# Designing a minibinder against AF_1993

A tyrosine in a helix near the N terminus of the target marks one end of the binding site, which continues along the edge of a β-sheet. The target is AF_1993, an uncharacterized protein from Archaeoglobus fulgidus, and the binder is a 93-residue miniprotein. Nothing here is measured: structures and binding effects are all computed predictions.

Target sequence, possibly one domain of the protein: NYYYEANYDKELVAYDEGVFNDRVHFTSELLGPGTYRIIAGGTGIVEDIEIIDRSGNVVAKHEDTTNLLYGSSNSFVVRVNYAPPNPGEEYEATIEIYRYVEK

Starting binder: SKVRITIKIEADSPEEAKKLLEEILKFALELARKLGITVRYRIKIEDGTIEIEIFVIAEDPEVAREFAKKIEQLAREIADQMGVKVEITIEVE

Here is the predicted structure of the unmutated complex.
């Protein structure tokens, strides 16, 4: 429970989930400028969270967290890459993206 | 030109840390708008500290350098006024 979370309103702007047995990714719609919380979960391996600019270039790659607090003054896309915990093993993958709203 | 500005905030209370973070981010976004550049940022909260990494890409290296300098100046000024410690690192490519 982060103190930062307690002091902001947030709005769910993307959610998805599925069951897979191979490598997959979730790619968001184009998100507008702002501050976002990106939570990747499930029972598989979350390999990274990538930030993609409007031109399709990967501008950041986060391999050190599954709960990323990130923002931009311009639009961007979020892509999360998942893998099975063991080859061919069935797993759940989830993605939640919240936008922080000023009070 | 690429610049990364890392600001580590050490405050006695979460409220002080949040206030400094919000002031820095508000200023960075306004300055980026005035300079016509894109700013990106990541916020990390670990073990009672708040860290913000600010990333800027500008065609003109002088613009990127000016942005970084102004952010550092503001962060140090507000931190001093609040009695909060900050560590600031600027990396240029």
């Amino acid at each position: 429970n982060y103190y930062y979370e307690a002091n902001y309103d947030k709005e769910l702007v993307a959610y998805d989930e599925g069951v897979f047995n191979d490598r997959v990714h979730f790619t968001s719609e184009l998100l507008g400028p702002g501050t976002y919380r990106i939570i990747a979960g499930g029972t598989g391996i979350v390999e990274d969270i990538e930030i993609i600019d409007r031109s399709g270039n990967v501008v950041a790659k986060h391999e050190d967290t599954t709960n990323l607090l990130y923002g931009s003054s311009n639009s961007f896309v979020v892509r999360v890459n998942y893998a099975p915990p063991n080859p061919g093993e069935e797993y759940e993958a989830t993605i939640e993206i919240y936008r922080y709203v000023e009070k | 030109s690429k610049v990364r500005i890392t600001i580590k905030i050490e405050a006695d209370s979460p409220e002080e840390a949040k206030k400094l973070l919000e002031e820095i981010l508000k200023f960075a976004l306004e300055l980026a708008r005035k300079l016509g550049i894109t700013v990106r940022y990541r916020i990390k909260i670990e073990d009672g500290t708040i860290e913000i990494e600010i990333f800027v890409i500008a065609e003109d290296p002088e613009v990127a350098r000016e942005f970084a300098k102004k952010i550092e100046q503001l962060a140090r000024e507000i931190a001093d006024q609040m009695g909060v410690k900050v560590e600031i690192t600027i990396e240029v490519e």

In the starting model, the binder's second strand pairs with the target, with V39, Y41 and I43 making backbone hydrogen bonds to target S73, G71 and L69. The binder's first helix lays P14, K18 and E22 against the patch formed by target Y3, N7 and Y8. Each round changes the parent, meaning the best design so far, and is compared with it.

## Round 1: E53W and I57E

Binder E53 and I57 sit on the third strand, and neither keeps contact with the target. E53W with I57E, versus the parent, is predicted to be about equivalent, so the parent stays.

The new side chains also remain out of contact, which may explain the indifference. Elsewhere, binder K18 trades its packing against target Y3 and N7 for a salt bridge to E5.

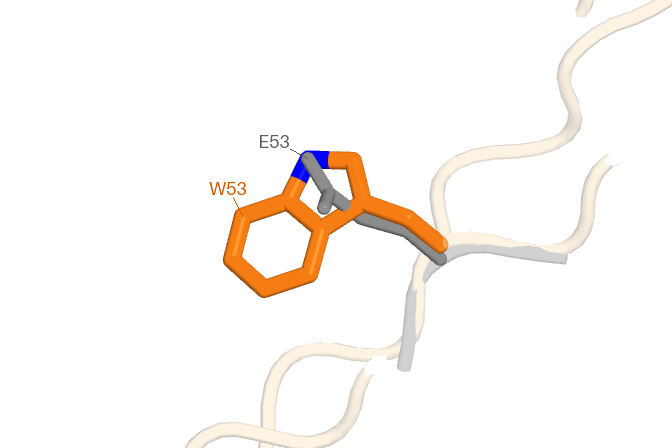
E53W, with the old side chain gray and the new one orange; target residues, blue in these close-ups, are too distant to appear here. These views use one predicted model apiece and draw its polar contacts as dashes; the discussion ignores those that don't recur across predictions.

## Round 2: Y41W and I43Y

Both changes enlarge side chains on the pairing strand. Binder Y41 hydrogen-bonds to target T35 and rests against T35, G71 and S72, while I43 lies on target L69. Modelled in complex with the target, the variant is seemingly a weaker binder, and it is dropped.

The backbone pairing survives. However, W41 now leans on target S73 instead of T35, though it keeps the hydrogen bond, and Y43 reaches target T35 and Y4. Binder E22 and T38 lose their hydrogen bonds to target Y8 and N74. The larger rings may disturb how the binder sits, but their effects cannot be separated.

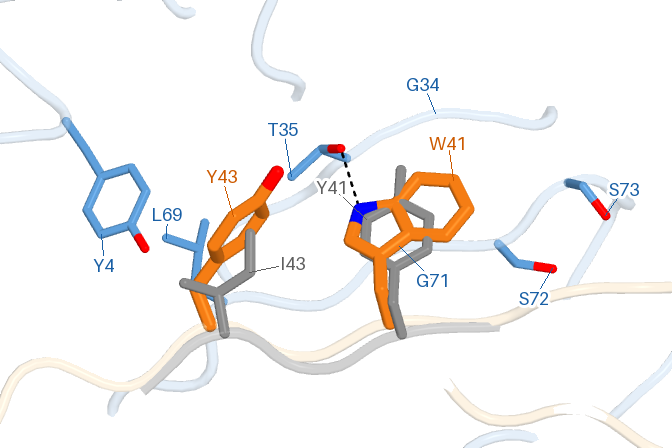
Y41W and I43Y among target residues including Y4, T35, L69 and G71.

## Round 3: I45F and I57E

Binder I45, on the second strand, touches target Y4, whereas I57 lies outside the interface. With I45F and I57E included, the binder is expected to track the parent closely, and neither change is kept.

F45 spreads across target N1, Y3, Y4 and L69, while binder K18 loses touch with Y3. Covering more surface from position 45 apparently adds little.

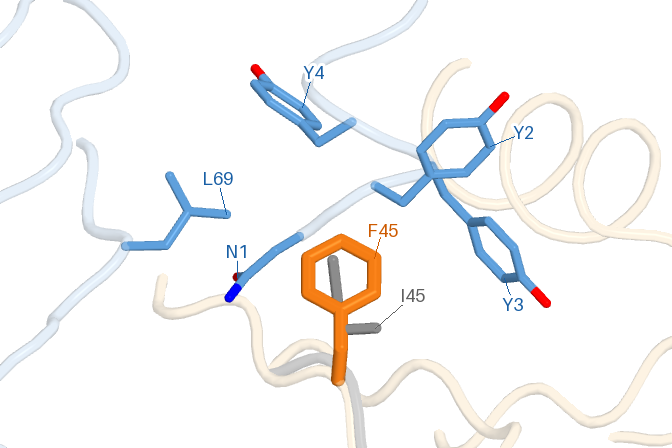
I45F beside target N1, Y2, Y3, Y4 and L69.

## Round 4: R33Q and I57E

R33Q removes a positive charge from the binder's first helix, and I57E adds a negative one to its third strand. Neither old residue has a lasting target contact. Against the parent, the prediction is slightly better, and both changes are carried forward.

Neither new residue reaches the target, although binder I45 now also touches target N1. The contacts do not clearly explain this small gain.

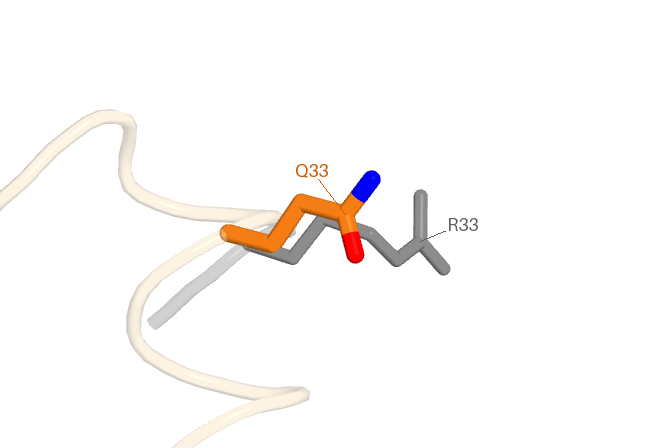
R33Q, with no target residue near enough to draw.

## Round 5: Q33R and T38R

Q33R restores arginine at a helix position clear of the target. T38R replaces a second-strand threonine that sits against target N74 and hydrogen-bonds to it. The modelled variant appears to be a far weaker binder and is discarded.

R38 still touches N74, without the hydrogen bond, and R33 makes no contact. Position 38 is the likelier cause, though it is not tested alone. Threonine branches at its β-carbon, a shape that favors strands, and a long, charged arginine may be a poor substitute.

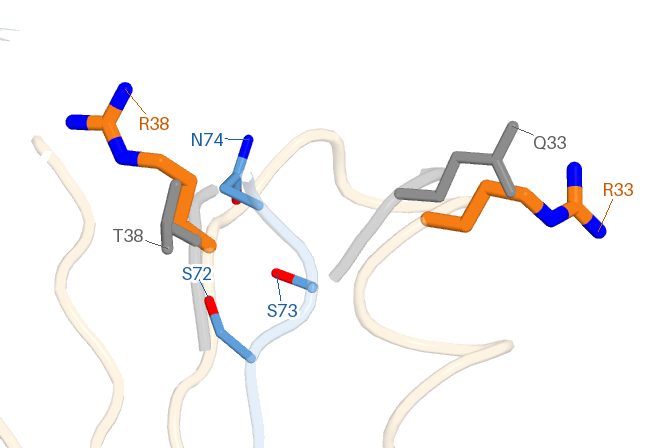
T38R and Q33R, shown with target S72, S73 and N74.

## Round 6: K18Q, K19E, T38Y and R40L

On the binder's helix, K18 touches target Y3 and N7, while K19 has no steady partner. On its strand, T38 bonds to target N74 and R40 lies across target V59 and Y70. With all four changes included, the binder is predicted to underperform the parent, which stays.

Q18 hydrogen-bonds to target Y3, and E19 grazes it. Y38 meets target D53 and N74 without threonine's hydrogen bond, and L40 covers target V59, Y70 and S72. Losing the compact, branched residue at 38 may contribute, as may the shift toward negative charge, but no single change can be blamed.

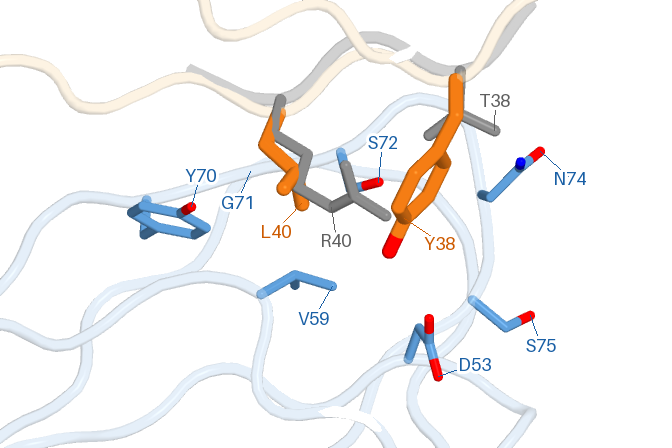
R40L and T38Y near target residues including D53, V59, Y70 and N74.

## Round 7: A32S and Q33R

Binder A32 and Q33 are neighbors on the first helix, both without stable target contacts. The changed pair, versus the parent, computes as roughly equivalent and is not adopted.

S32 only brushes target S73, and R33 stays clear. Target Y8 exchanges its hydrogen bond with binder E22 for one with K18. Both changed positions seem too peripheral to matter much.

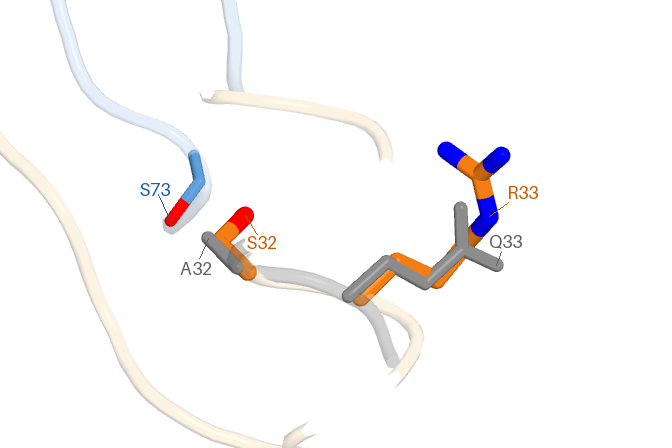
A32S and Q33R with target S73.

## Round 8: K18L, K19R, K26R and Q33R

All four changes fall on the binder's first helix. Of the old residues, only K18 engages the target, at Y3 and N7. In the modelled complex this variant is seemingly a stronger binder, and it becomes the parent.

L18 keeps those partners and adds target Y4, which binder L21 no longer touches. None of the new arginines holds a target contact. A nonpolar leucine plausibly suits the tyrosine rings better than a charged lysine does, although the arginines could contribute indirectly.

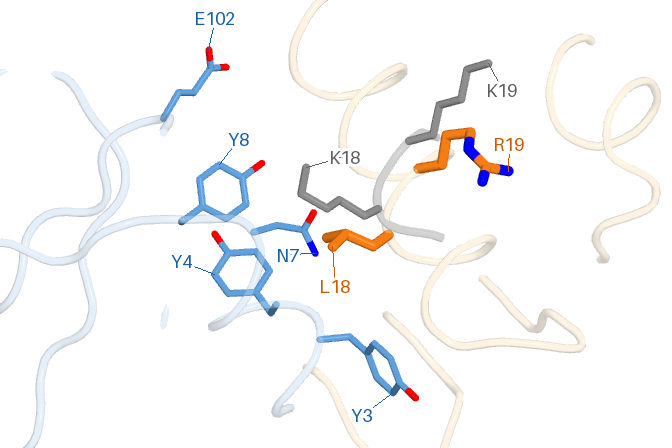
K18L and K19R with target Y3, Y4, N7, Y8 and E102.

## Round 9: L18F and T38I

Binder L18 rests on target Y3, Y4 and N7, and T38 hydrogen-bonds to target N74. With L18F and T38I in place, predicted binding stays close to that of the parent, which is retained.

F18 extends to target Y8, and target Y4 swaps its contact with binder I45 for one with I43. I38 touches target N74, but its side chain cannot hydrogen-bond. Unless F18 hides a loss, this suggests that the β-branched shape shared by threonine and isoleucine matters more than the bond.

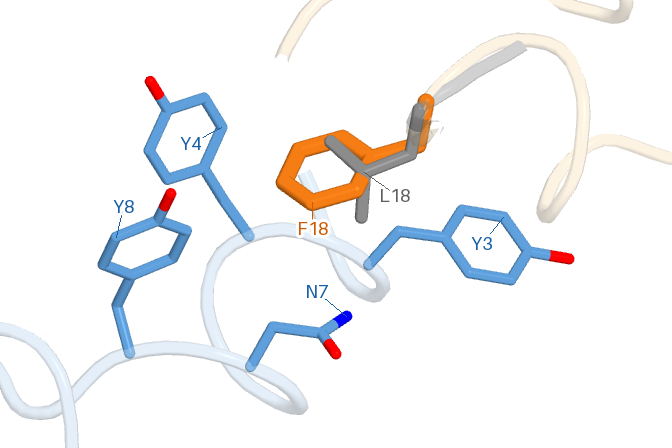
L18F beside target Y3, Y4, N7 and Y8.

## Round 10: I45S

I45S puts a small polar residue where the binder's isoleucine touches target N1 and Y4. Modelled with the target, the variant seems no different as a binder and is set aside.

S45 hydrogen-bonds to the backbone of target N1, while binder I43 takes up contact with Y4. Since both phenylalanine and serine are tolerated, position 45 appears undemanding.

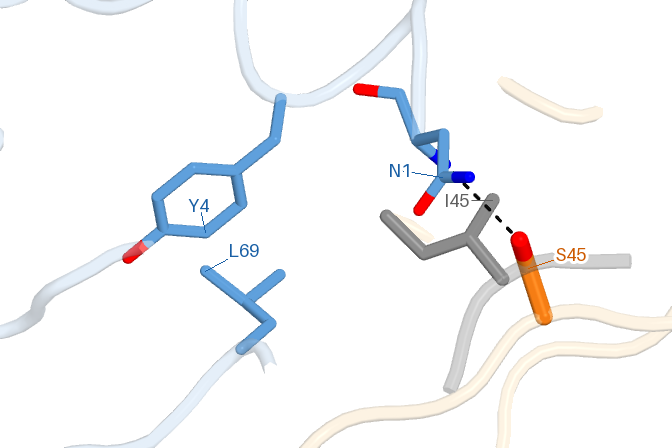
I45S with target N1, Y4 and L69.

## Round 11: T38M and V39I

Binder T38 bonds to target N74, and the adjacent V39 pairs through its backbone with target S73. T38M with V39I, versus the parent, is predicted to be slightly worse, so neither is kept.

I39 preserves the pairing, and M38 touches N74 without a hydrogen bond. Unbranched methionine may support the strand less well, but the extra bulk at 39 could also be responsible.

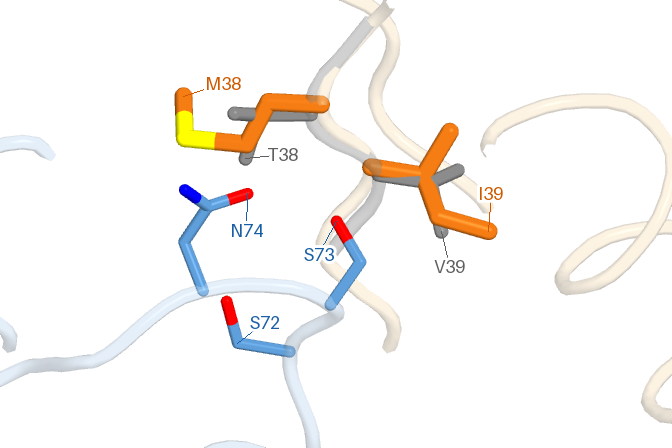
V39I and T38M alongside target S72, S73 and N74.

## Round 12: I50F

Binder I50, on the third strand, has no regular contact with the target. With I50F as its only change, the binder is expected to match the parent closely, and the parent stands.

The longer F50 just reaches target Y3, probably too lightly to make a difference.

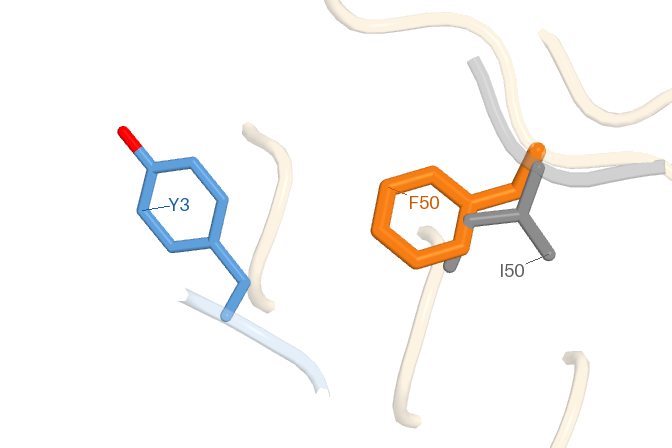
I50F and target Y3.

## Round 13: L18F, T38I and I50F

This round combines the changes from rounds 9 and 12. In the parent, L18 touches target Y3, Y4 and N7, T38 bonds to target N74, and I50 falls short of the target. Set against the parent, the combination is predicted to bind better, and all three changes are carried forward.

F50 now settles against target Y3, which F18 also touches along with Y4 and N7. I38 stays on target N74, binder Y41 gains a hydrogen bond to the backbone of target G34, and binder I43 reaches Y4. Neither subset helps this same parent on its own, so the changes appear to cooperate, perhaps because the two phenylalanines together enclose Y3. The share due to T38I is unknown.

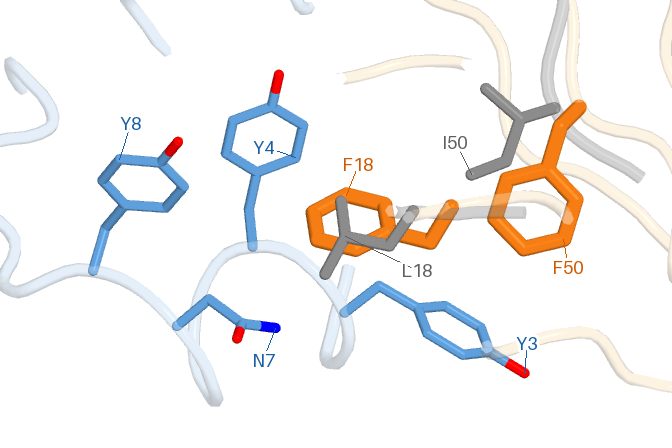
L18F and I50F with target Y3, Y4, N7 and Y8.

## Round 14: I38F, V39I and E46Y

On the binder's second strand, I38 touches target N74, V39 pairs with target S73, and E46 has no steady partner. The variant, modelled on the target, looks like a slightly weaker binder and is not kept.

F38 covers target S73 and N74, I39 adds a backbone hydrogen bond to target S72, and Y46 stays out of contact. Binder R42 loses its hydrogen bond to target H62. As in round 11, lost branching at 38 or added bulk at 39 could explain the dip.

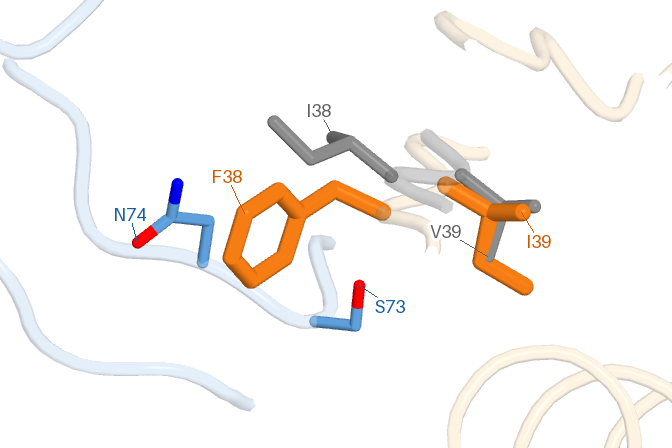
V39I and I38F next to target S73 and N74.

## The best design

The round 13 design is the best overall and is predicted to bind far better than the start. It carries K18F, K19R, K26R, T38I, I50F and I57E, with position 33 back at its original arginine. Its interface is modelled with confidence.

Final binder: SKVRITIKIEADSPEEAFRLLEEILRFALELARKLGIIVRYRIKIEDGTFEIEIFVEAEDPEVAREFAKKIEQLAREIADQMGVKVEITIEVE

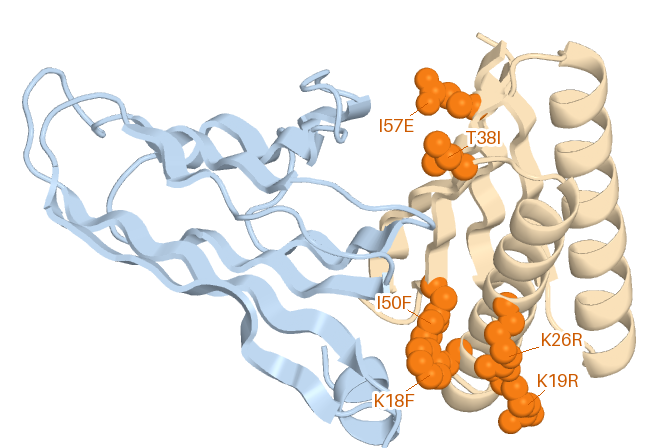
The final complex, with the target pale blue, the binder pale orange and side chains that differ from the start as orange spheres.

## What this target wants from a binder

The predictions favor a strand paired with target L69, G71 and S73 through binder positions 43, 41 and 39. In the best design, binder Y41 bonds to target T35 and G34, R40 lies over target V59 and Y70, and R42 bonds to target H62 and forms a salt bridge with D64. R42 is never varied, so its importance is inferred from contacts alone.

Around target Y3 and Y4, the models favor nonpolar side chains, especially phenylalanines at binder positions 18 and 50 together. Beside target N74, they favor a β-branched threonine or isoleucine at position 38. Position 45 accepts large and small residues alike.

The predictions argue against enlarging binder Y41 and I43 together. Variants with arginine, tyrosine, methionine or phenylalanine at 38, or isoleucine at 39, also fare worse, most sharply the one with arginine, although each of these changes appears only alongside others.